A tryptophan on a helix marks this site on a peptidyl-prolyl cis-trans isomerase from the PVC group of bacteria. The binder is a nanobody. All structures here, and all gains, losses and ties in binding, are computed rather than measured.

Target: MDIRIVLKTSKGDIEATLFASKVPMTAANYLNLATKGFYDGLTFHRVIPDFMIQGGDPEGTGRGGPGYKFGDEFDPSLRHTKPGIFSMANSGPGTNGSQFFITHGPTIWLDGKHSVFGEVTKGMDVVNTISKGDKIVKIEILDSTTALFAAQSENLAKWNAVLKK

Starting nanobody: QVQLQESGGGLVQAGGSLRLSCAVSGSDFSRLPMGWYRQAPGKQREFVASITTGGSTVYRDSVKGRFTISRDNAKNTVYLQMNSLKPEDTAVYYCNAVRLLSPYGLDVDQYWGQGTQVTVSS

Predicted complex (target, then binder):
């Protein structure tokens, strides 16, 4: 079952659906980080007009992440064909961490290279207004993660071991 | 240095057709994803169509079935065939090229032409 969120930003709220049914590993990573407050206060450190907004780096440089990496998760029906696609930033195959981007419009040259895991359902005006330095205030999760986290328990155990201090 | 030069705009009556061209120089055209955007007065620039290096296309919903993007790698040119034009298609049309700076990073250079005016009268 896909999971709805509200991404609350310094420019307003973005409502989205995460595709937990088709890309459960990628969705579980994002939602786990969100429930732990990992994204709270992080910026959109890279904003390229007519392309995308990128955030989720605790260092704010594009080089940071959660301390772990995980593999790509591609579903043939999930493509970068429209504005408001949530997709994972990476530095090559299997290098997903915490950084993600939201598209301003189609970016289909990224298909098969970046894992699509969600879409905006409301608030594209907010996405289009976000500038470099705007913040993720909080991610509210509107549906239960219990089944998803149970199904991803092995991955979560590995990731959460790294996230502990 | 990538340079883009649009041509083919003009004044046309509703229901008419225009073909826009964008000549590309200063890079290996066969490696560039290409697109068309448009901007009407007082509005944000909006996506119209794009074409990958492999020829896959995507269109804005409001132009699908009326507009066709194509590329000719031998002539280093991308085209936008615009049929069944409507007054709401009136805008400056911009050619766009994307140069990938790495195979997997989101590091890109974007290049824009100066635009060509399309005016559709009712």
């Amino acid at each position: 079952m896909d999971i709805r969120i509200v991404l609350k930003t310094s420019k307003g709220d973005i409502e989205a659906t995460l595709f937990a049914s088709k890309v459960p590993m990628t969705a579980a990573n994002y939602l786990n980080l969100a429930t732990k407050g990992f994204y709270d206060g992080l910026t959109f450190h890279r904003v390229i007009p007519d392309f995308m907004i990128q955030g989720g780096d605790p260092e704010g440089t594009g080089r940071g992440g959660p301390g772990y990496k995980f593999g790509d998760e591609f579903d043939p029906s999930l493509r970068h064909t429209k504005p408001g696609i949530f997709s994972m930033a990476n530095s090559g195959p299997g290098t997903n961490g915490s950084q993600f981007f939201i598209t301003h419009g189609p970016t289909i040259w990224l298909d098969g290279k970046h894992s699509v895991f969600g879409e905006v359902t409301k608030g594209m005006d907010v996405v289009n207004t976000i500038s470099k330095g705007d913040k993720i205030v909080k991610i509210e999760i509107l549906d239960s993660t219990t089944a998803l986290f149970a199904a991803q328990s092995e991955n979560l155990a590995k990731w959460n071991a790294v996230l502990k201090k | 240095q990538v340079q883009l030069q649009e041509s083919g705009g003009g004044l046309v009556q509703a229901g008419g057709s225009l073909r826009l061209s964008c000549a590309v120089s200063g890079s290996d055209f066969s490696r560039l994803p290409m697109g068309w955007y448009r901007q009407a007065p007082g509005k944000q620039r909006e996506f119209v169509a794009s074409i990958t290096t492999g020829g896959s296309t995507v269109y804005r919903d409001s132009v699908k079935g009326r507009f066709t993007i194509s590329r000719d790698n031998a002539k280093n040119t991308v085209y936008l065939q615009m049929n069944s034009l409507k007054p709401e298609d009136t805008a400056v049309y911009y050619c766009n090229a994307v140069r990938l700076l790495s195979p997997y990073g989101l590091d890109v250079d974007q290049y824009w032409g100066q635009g060509t005016q399309v005016t559709v009268s009712s």

Numbering runs sequentially along each chain, not by an antibody scheme. Mutations are always in the binder, and each mutant is built on and compared with the working design, the best so far.

## Position 33

What does asparagine in place of Pro33 do to binding? It is predicted to strengthen it. Both residues rest against the target's Trp109 from CDR1, so the contacts leave the gain unexplained. Asn33 joins the working design.

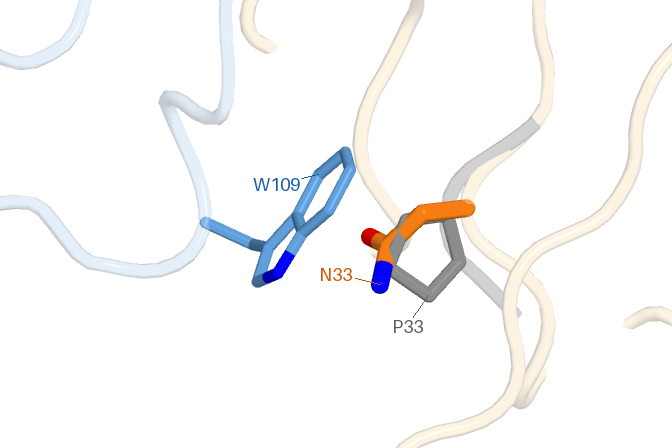
Asparagine (new, orange) replaces Pro33 (old, gray) beside the target's Trp109 (blue). Here and below, any dashes link polar atoms that lie close in one sampled model; the text goes by what most predictions agree on, which may be fewer bonds.

## Three CDR3 positions

Are isoleucine in place of Leu100, aspartate in place of Pro103 and asparagine in place of Leu106 expected to increase affinity? No, a decrease is expected. Leu106 nestles among the target's Phe51, Ala89, Phe101, Leu110 and His114. Asparagine gives up this largely nonpolar pocket for an extra hydrogen bond to the target's Arg46, and the binder's Asp107 loses its salt bridge to that arginine. Contacts at 100 and 103 are unchanged.

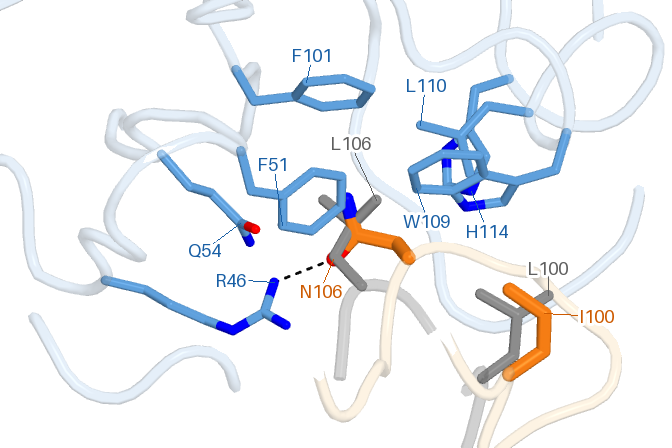
Asn106 and Ile100 with the target's Arg46, Phe51 and Trp109.

## Lysine at 106

Is lysine in place of Leu106 an upgrade over the working design? No, it is a large predicted downgrade. Only the backbone hydrogen bond to the target's Arg46 survives. A charged tip probably suits the greasy pocket poorly.

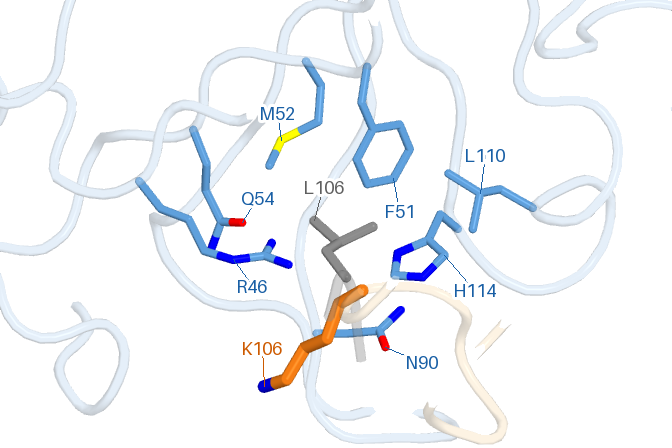
Lys106 with the target's Arg46, Phe51 and Leu110.

## All three loops

How would you class glycine in place of Asn33, lysine in place of Thr52 and phenylalanine in place of Tyr104? As strongly affinity-reducing, by prediction. Positions 33 and 52 let go of the target's helix at Ile108 and Trp109. Phe104 still lies on the target's Gly92 and Pro93 but loses a backbone hydrogen bond to His114. Any of these could contribute.

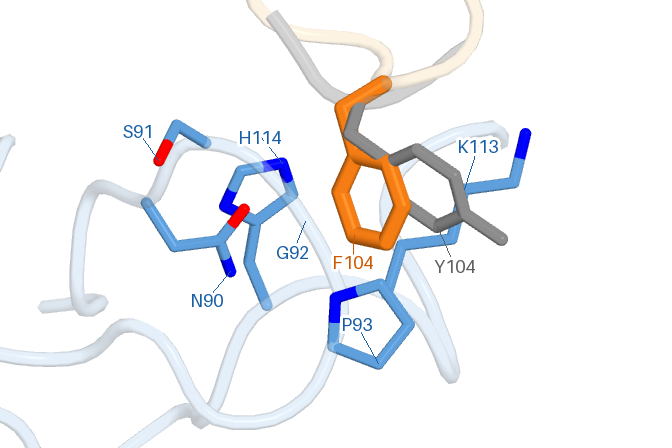
Phe104 with the target's Gly92, Pro93 and His114.

## Aspartate at 106

What does aspartate in place of Leu106 do to binding? It weakens it in the model. Of the target's pocket residues, only His114 stays in contact, and new hydrogen bonds elsewhere apparently fail to compensate.

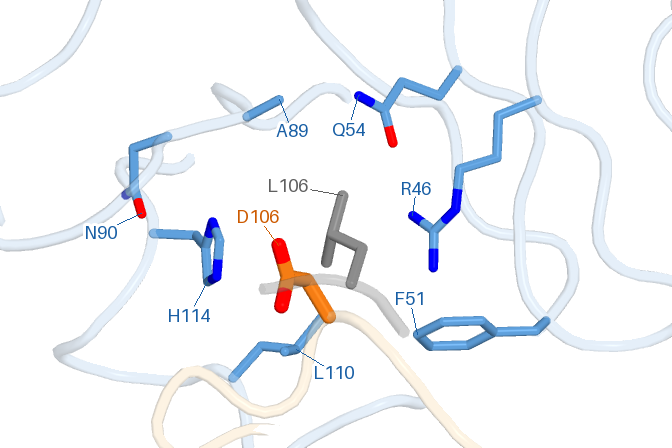
Asp106 with the target's Arg46, Phe51 and His114.

## Positions 56, 57 and 107

Should tyrosine in place of Ser56, aspartate in place of Thr57 and glutamine in place of Asp107 increase affinity? No, a large decrease is expected. In CDR2, Tyr56 settles against the target's Ile108 while Asp57 loses touch. Uncharged Gln107 cannot keep the salt bridge to the target's Arg46, a plausible but unisolated cause.

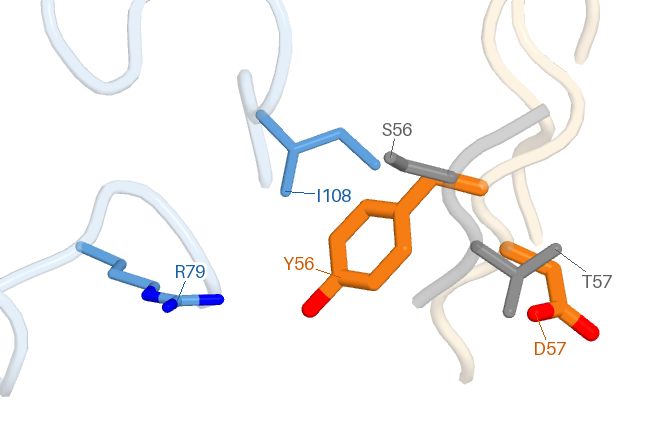
Tyr56 and Asp57 with the target's Arg79 and Ile108.

## Positions 100, 106 and 107

Do threonine in place of Leu100, glutamine in place of Leu106 and tryptophan in place of Asp107 make an upgrade? No, a steep downgrade is predicted. Thr100 still meets the target's Trp109. Gln106 trades most pocket contacts for a hydrogen bond to the target's Asn90 backbone, and Trp107 leans on Arg46 without pairing with its charge.

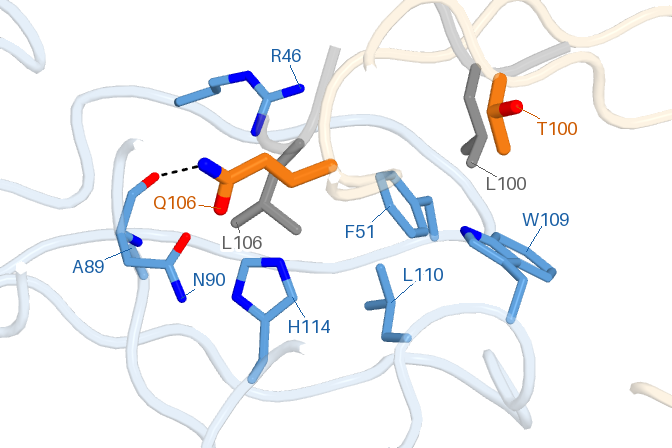
Gln106 and Thr100 with the target's Arg46, Asn90 and Trp109.

## Leucine at 110

Which category fits leucine in place of Gln110? Affinity-neutral, as modelled. This CDR3 position loses its hydrogen bond to the target's Pro49 backbone and only grazes Ile48, Pro49 and Phe51, so that bond seems dispensable. Gln110 stays.

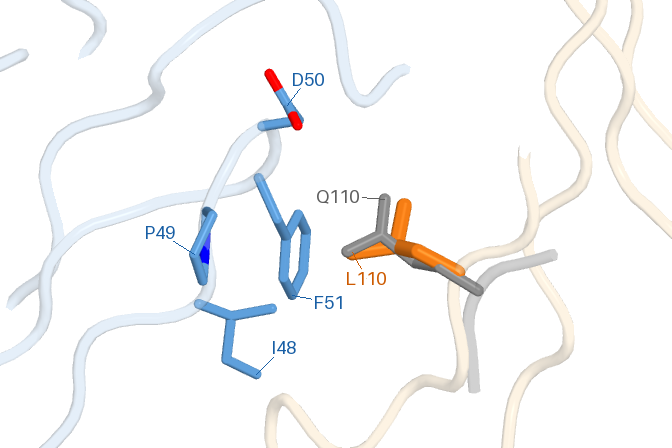
The binder's Leu110 with the target's Ile48, Pro49 and Phe51.

## Valine at 106

What does valine in place of Leu106 do to binding? It is predicted to weaken it sharply. Valine keeps the target's Phe51, Phe101 and Leu110 but misses Ala89 and His114. Being nonpolar is apparently not enough, and leucine's length and shape seem to matter.

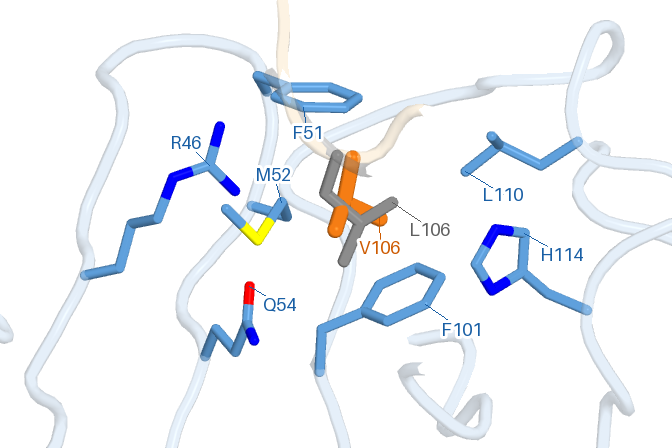
Val106 with the target's Phe51, Phe101 and His114.

## The end of CDR3

Are isoleucine in place of Val108 and methionine in place of Gln110 expected to raise affinity? Yes, an increase is expected. The larger residue at 108 keeps the contact with the target's Phe51, while Met110 exchanges the Pro49 hydrogen bond for packing against the target's Asp50. A snugger fit may explain the gain, though neither mutation is tested alone. Both are carried forward.

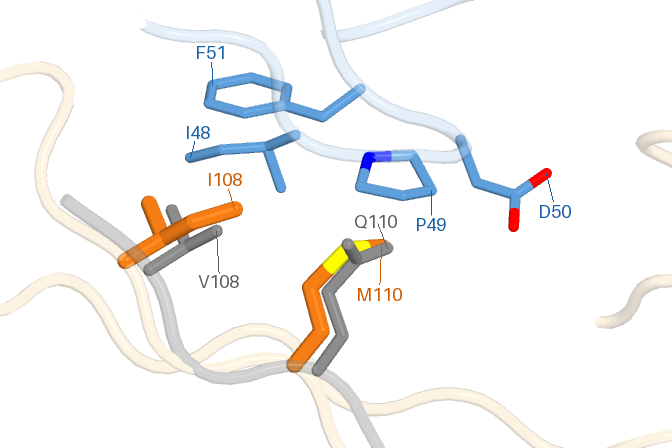
The binder's Met110 and Ile108 with the target's Asp50 and Phe51.

## Positions 58, 98 and 102

Do leucine in place of Val58, isoleucine in place of Val98 and glycine in place of Ser102 upgrade the working design? No, they are a predicted sideways move and are set aside. Leu58 keeps the target's Thr81, Pro106 and Ile108, Ile98 keeps Trp109, and position 102 still has no lasting partner.

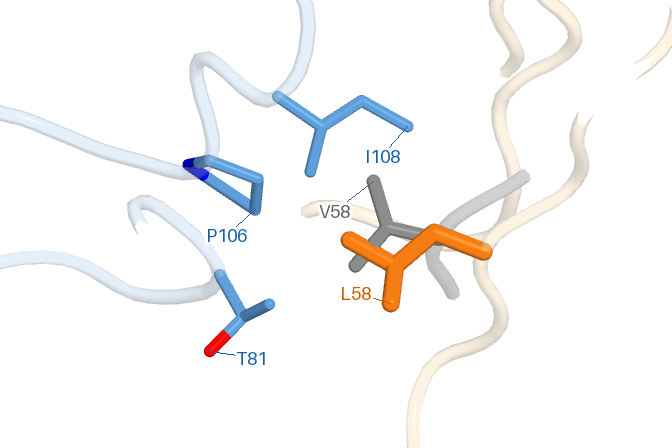
Leu58 with the target's Thr81, Pro106 and Ile108.

## Positions 50, 103 and 106

How do threonine in place of Ser50, threonine in place of Pro103 and glycine in place of Leu106 classify? As affinity-reducing, by computation. Thr50 sits closer against the target's Ile108, and Thr103 retains a backbone hydrogen bond to Lys113. Glycine, having no side chain, vacates the pocket, the likeliest cost.

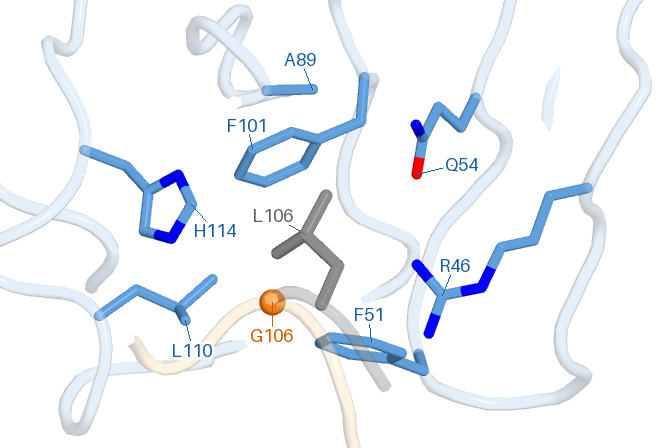
Gly106 with the target's Phe51, Phe101 and Leu110.

## Arginine at 104

What does arginine in place of Tyr104 do to binding? Nothing notable; predicted binding holds steady. Arginine leaves the target's Pro93 but lies along Lys113 and hydrogen-bonds to its backbone and to Asn90. The exchange appears even, and Tyr104 stays.

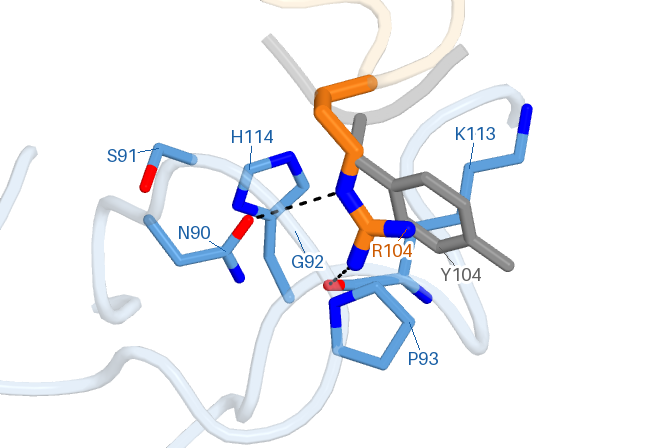
Arg104 with the target's Asn90, Pro93 and Lys113.

## Isoleucine at 100

Is isoleucine in place of Leu100 expected to increase affinity? No, no change is expected. Either isomer offers a nonpolar surface to the target's Trp109, and Leu100 remains.

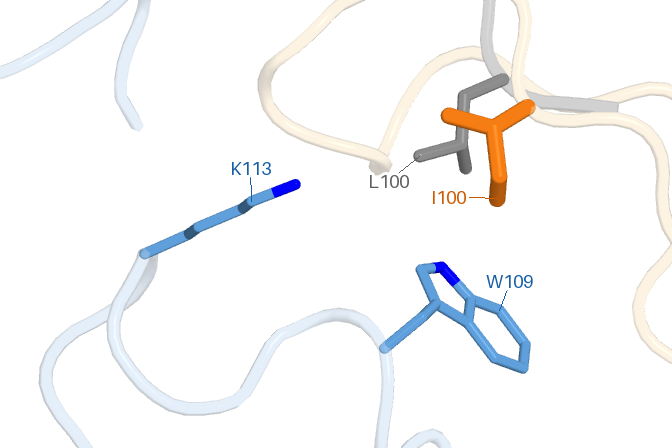
Ile100 with the target's Trp109 and Lys113.

## Positions 57, 104 and 106

Is the mutant with asparagine in place of Thr57, histidine in place of Tyr104 and asparagine in place of Leu106 an upgrade? No, it is a modelled downgrade. Position 57 stays marginal, and His104 moves from the target's Gly92 and Pro93 to Ser91. Asn106 retains only His114 of the target's pocket, echoing earlier losses there.

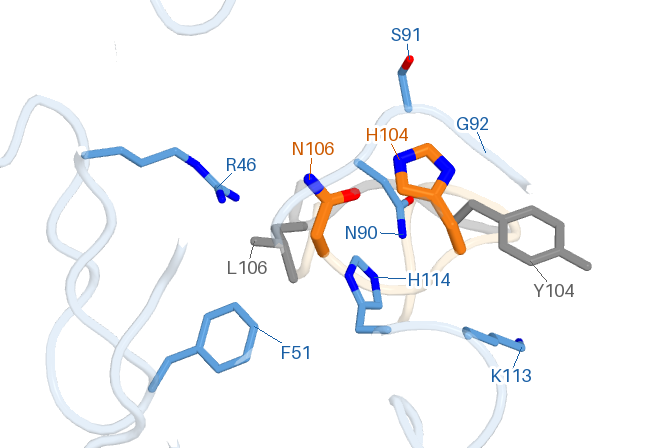
Asn106 and His104 with the target's Phe51, Ser91 and His114.

## Positions 56, 104 and 110

Where do phenylalanine in place of Ser56, asparagine in place of Tyr104 and tryptophan in place of Met110 fall? In the affinity-reducing class, by prediction. Phe56 only brushes the target's Ile108. Asn104 swaps the target's Gly92 and Pro93 for hydrogen bonds to Asn90, and Trp110 adds contacts with Phe51 and Trp109. The contacts offer no clear cause.

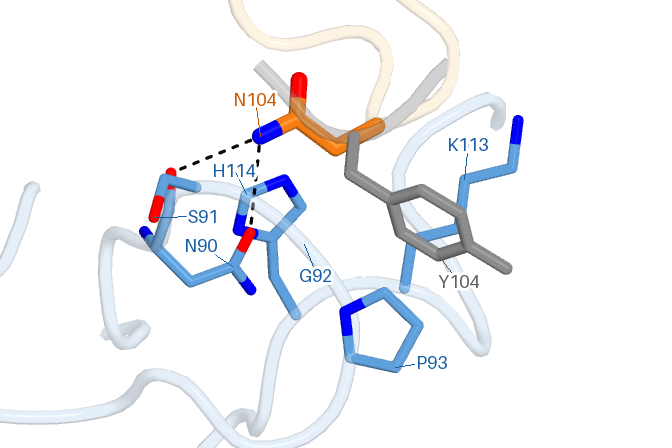
Asn104 with the target's Asn90, Gly92 and His114.

## Positions 57, 58 and 104

What do isoleucine in place of Thr57, leucine in place of Val58 and arginine in place of Tyr104 do to binding? They are predicted to strengthen it. Ile57 hardly reaches the target, and Leu58 keeps valine's partners. Arg104 repeats its earlier hydrogen bonds and adds the target's Ser91, while the binder's Ile108 gains the target's Trp109. Arginine alone is neutral, so the credit belongs to the combination, and all three are kept.

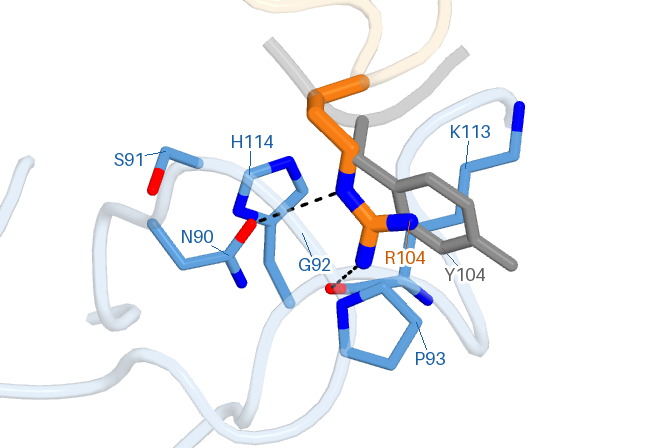
Arg104 with the target's Asn90, Ser91 and Lys113.

## Positions 52 and 110

Are tryptophan in place of Thr52 and asparagine in place of Met110 expected to increase affinity? No, a large decrease is expected. Thr52 sits against the target's Ile108 and Met110 against its Asp50, but the mutant cannot be placed reliably, so its contacts are unknown. Crowding by tryptophan is only a guess.

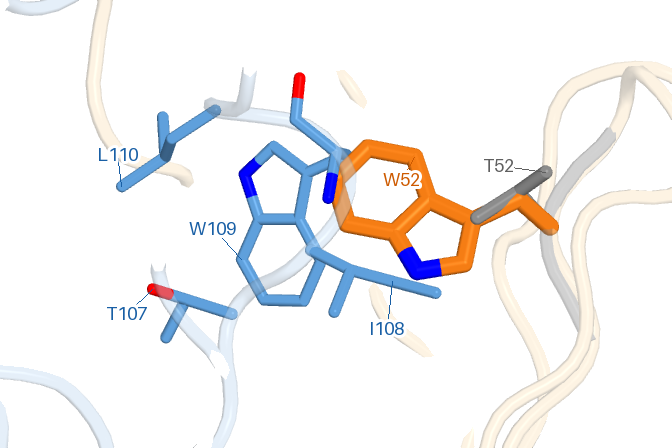
Trp52, laid onto the earlier design's pose, with the target's Ile108 and Trp109.

## The resulting design

The best design carries Asn33, Ile57, Leu58, Arg104, Ile108 and Met110. Its interface is modelled with confidence, and its predicted binding is far better than at the start.

Final nanobody: QVQLQESGGGLVQAGGSLRLSCAVSGSDFSRLNMGWYRQAPGKQREFVASITTGGSILYRDSVKGRFTISRDNAKNTVYLQMNSLKPEDTAVYYCNAVRLLSPRGLDIDMYWGQGTQVTVSS

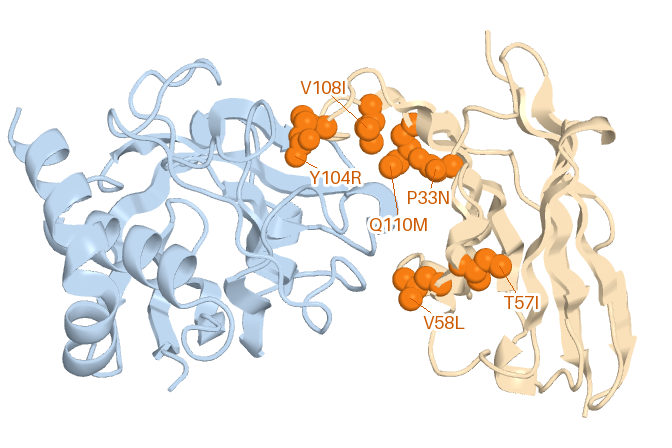
The final complex, with the target pale blue, the binder pale orange and the changed side chains as orange spheres.

## What does this target want?

Above all, the predictions favor leucine at binder position 106, filling the pocket beside the target's Phe51 and Phe101. Every mutant with a charged, polar or smaller residue there fares worse. They also favor Asp107 paired with the target's Arg46, though it is never changed alone.

Nonpolar side chains at binder positions 98, 100 and 108 cover the target's Trp109, and Leu58 and a small Thr52 meet the target's Ile108. Methionine at 110, alongside isoleucine at 108, suits the edge at the target's Asp50 and Phe51. Position 104 accepts tyrosine or arginine, and asparagine is preferred to proline at 33.

The predictions discourage trading pocket packing for hydrogen bonds and, more tentatively, removing the charge at 107 or putting a large side chain at 52.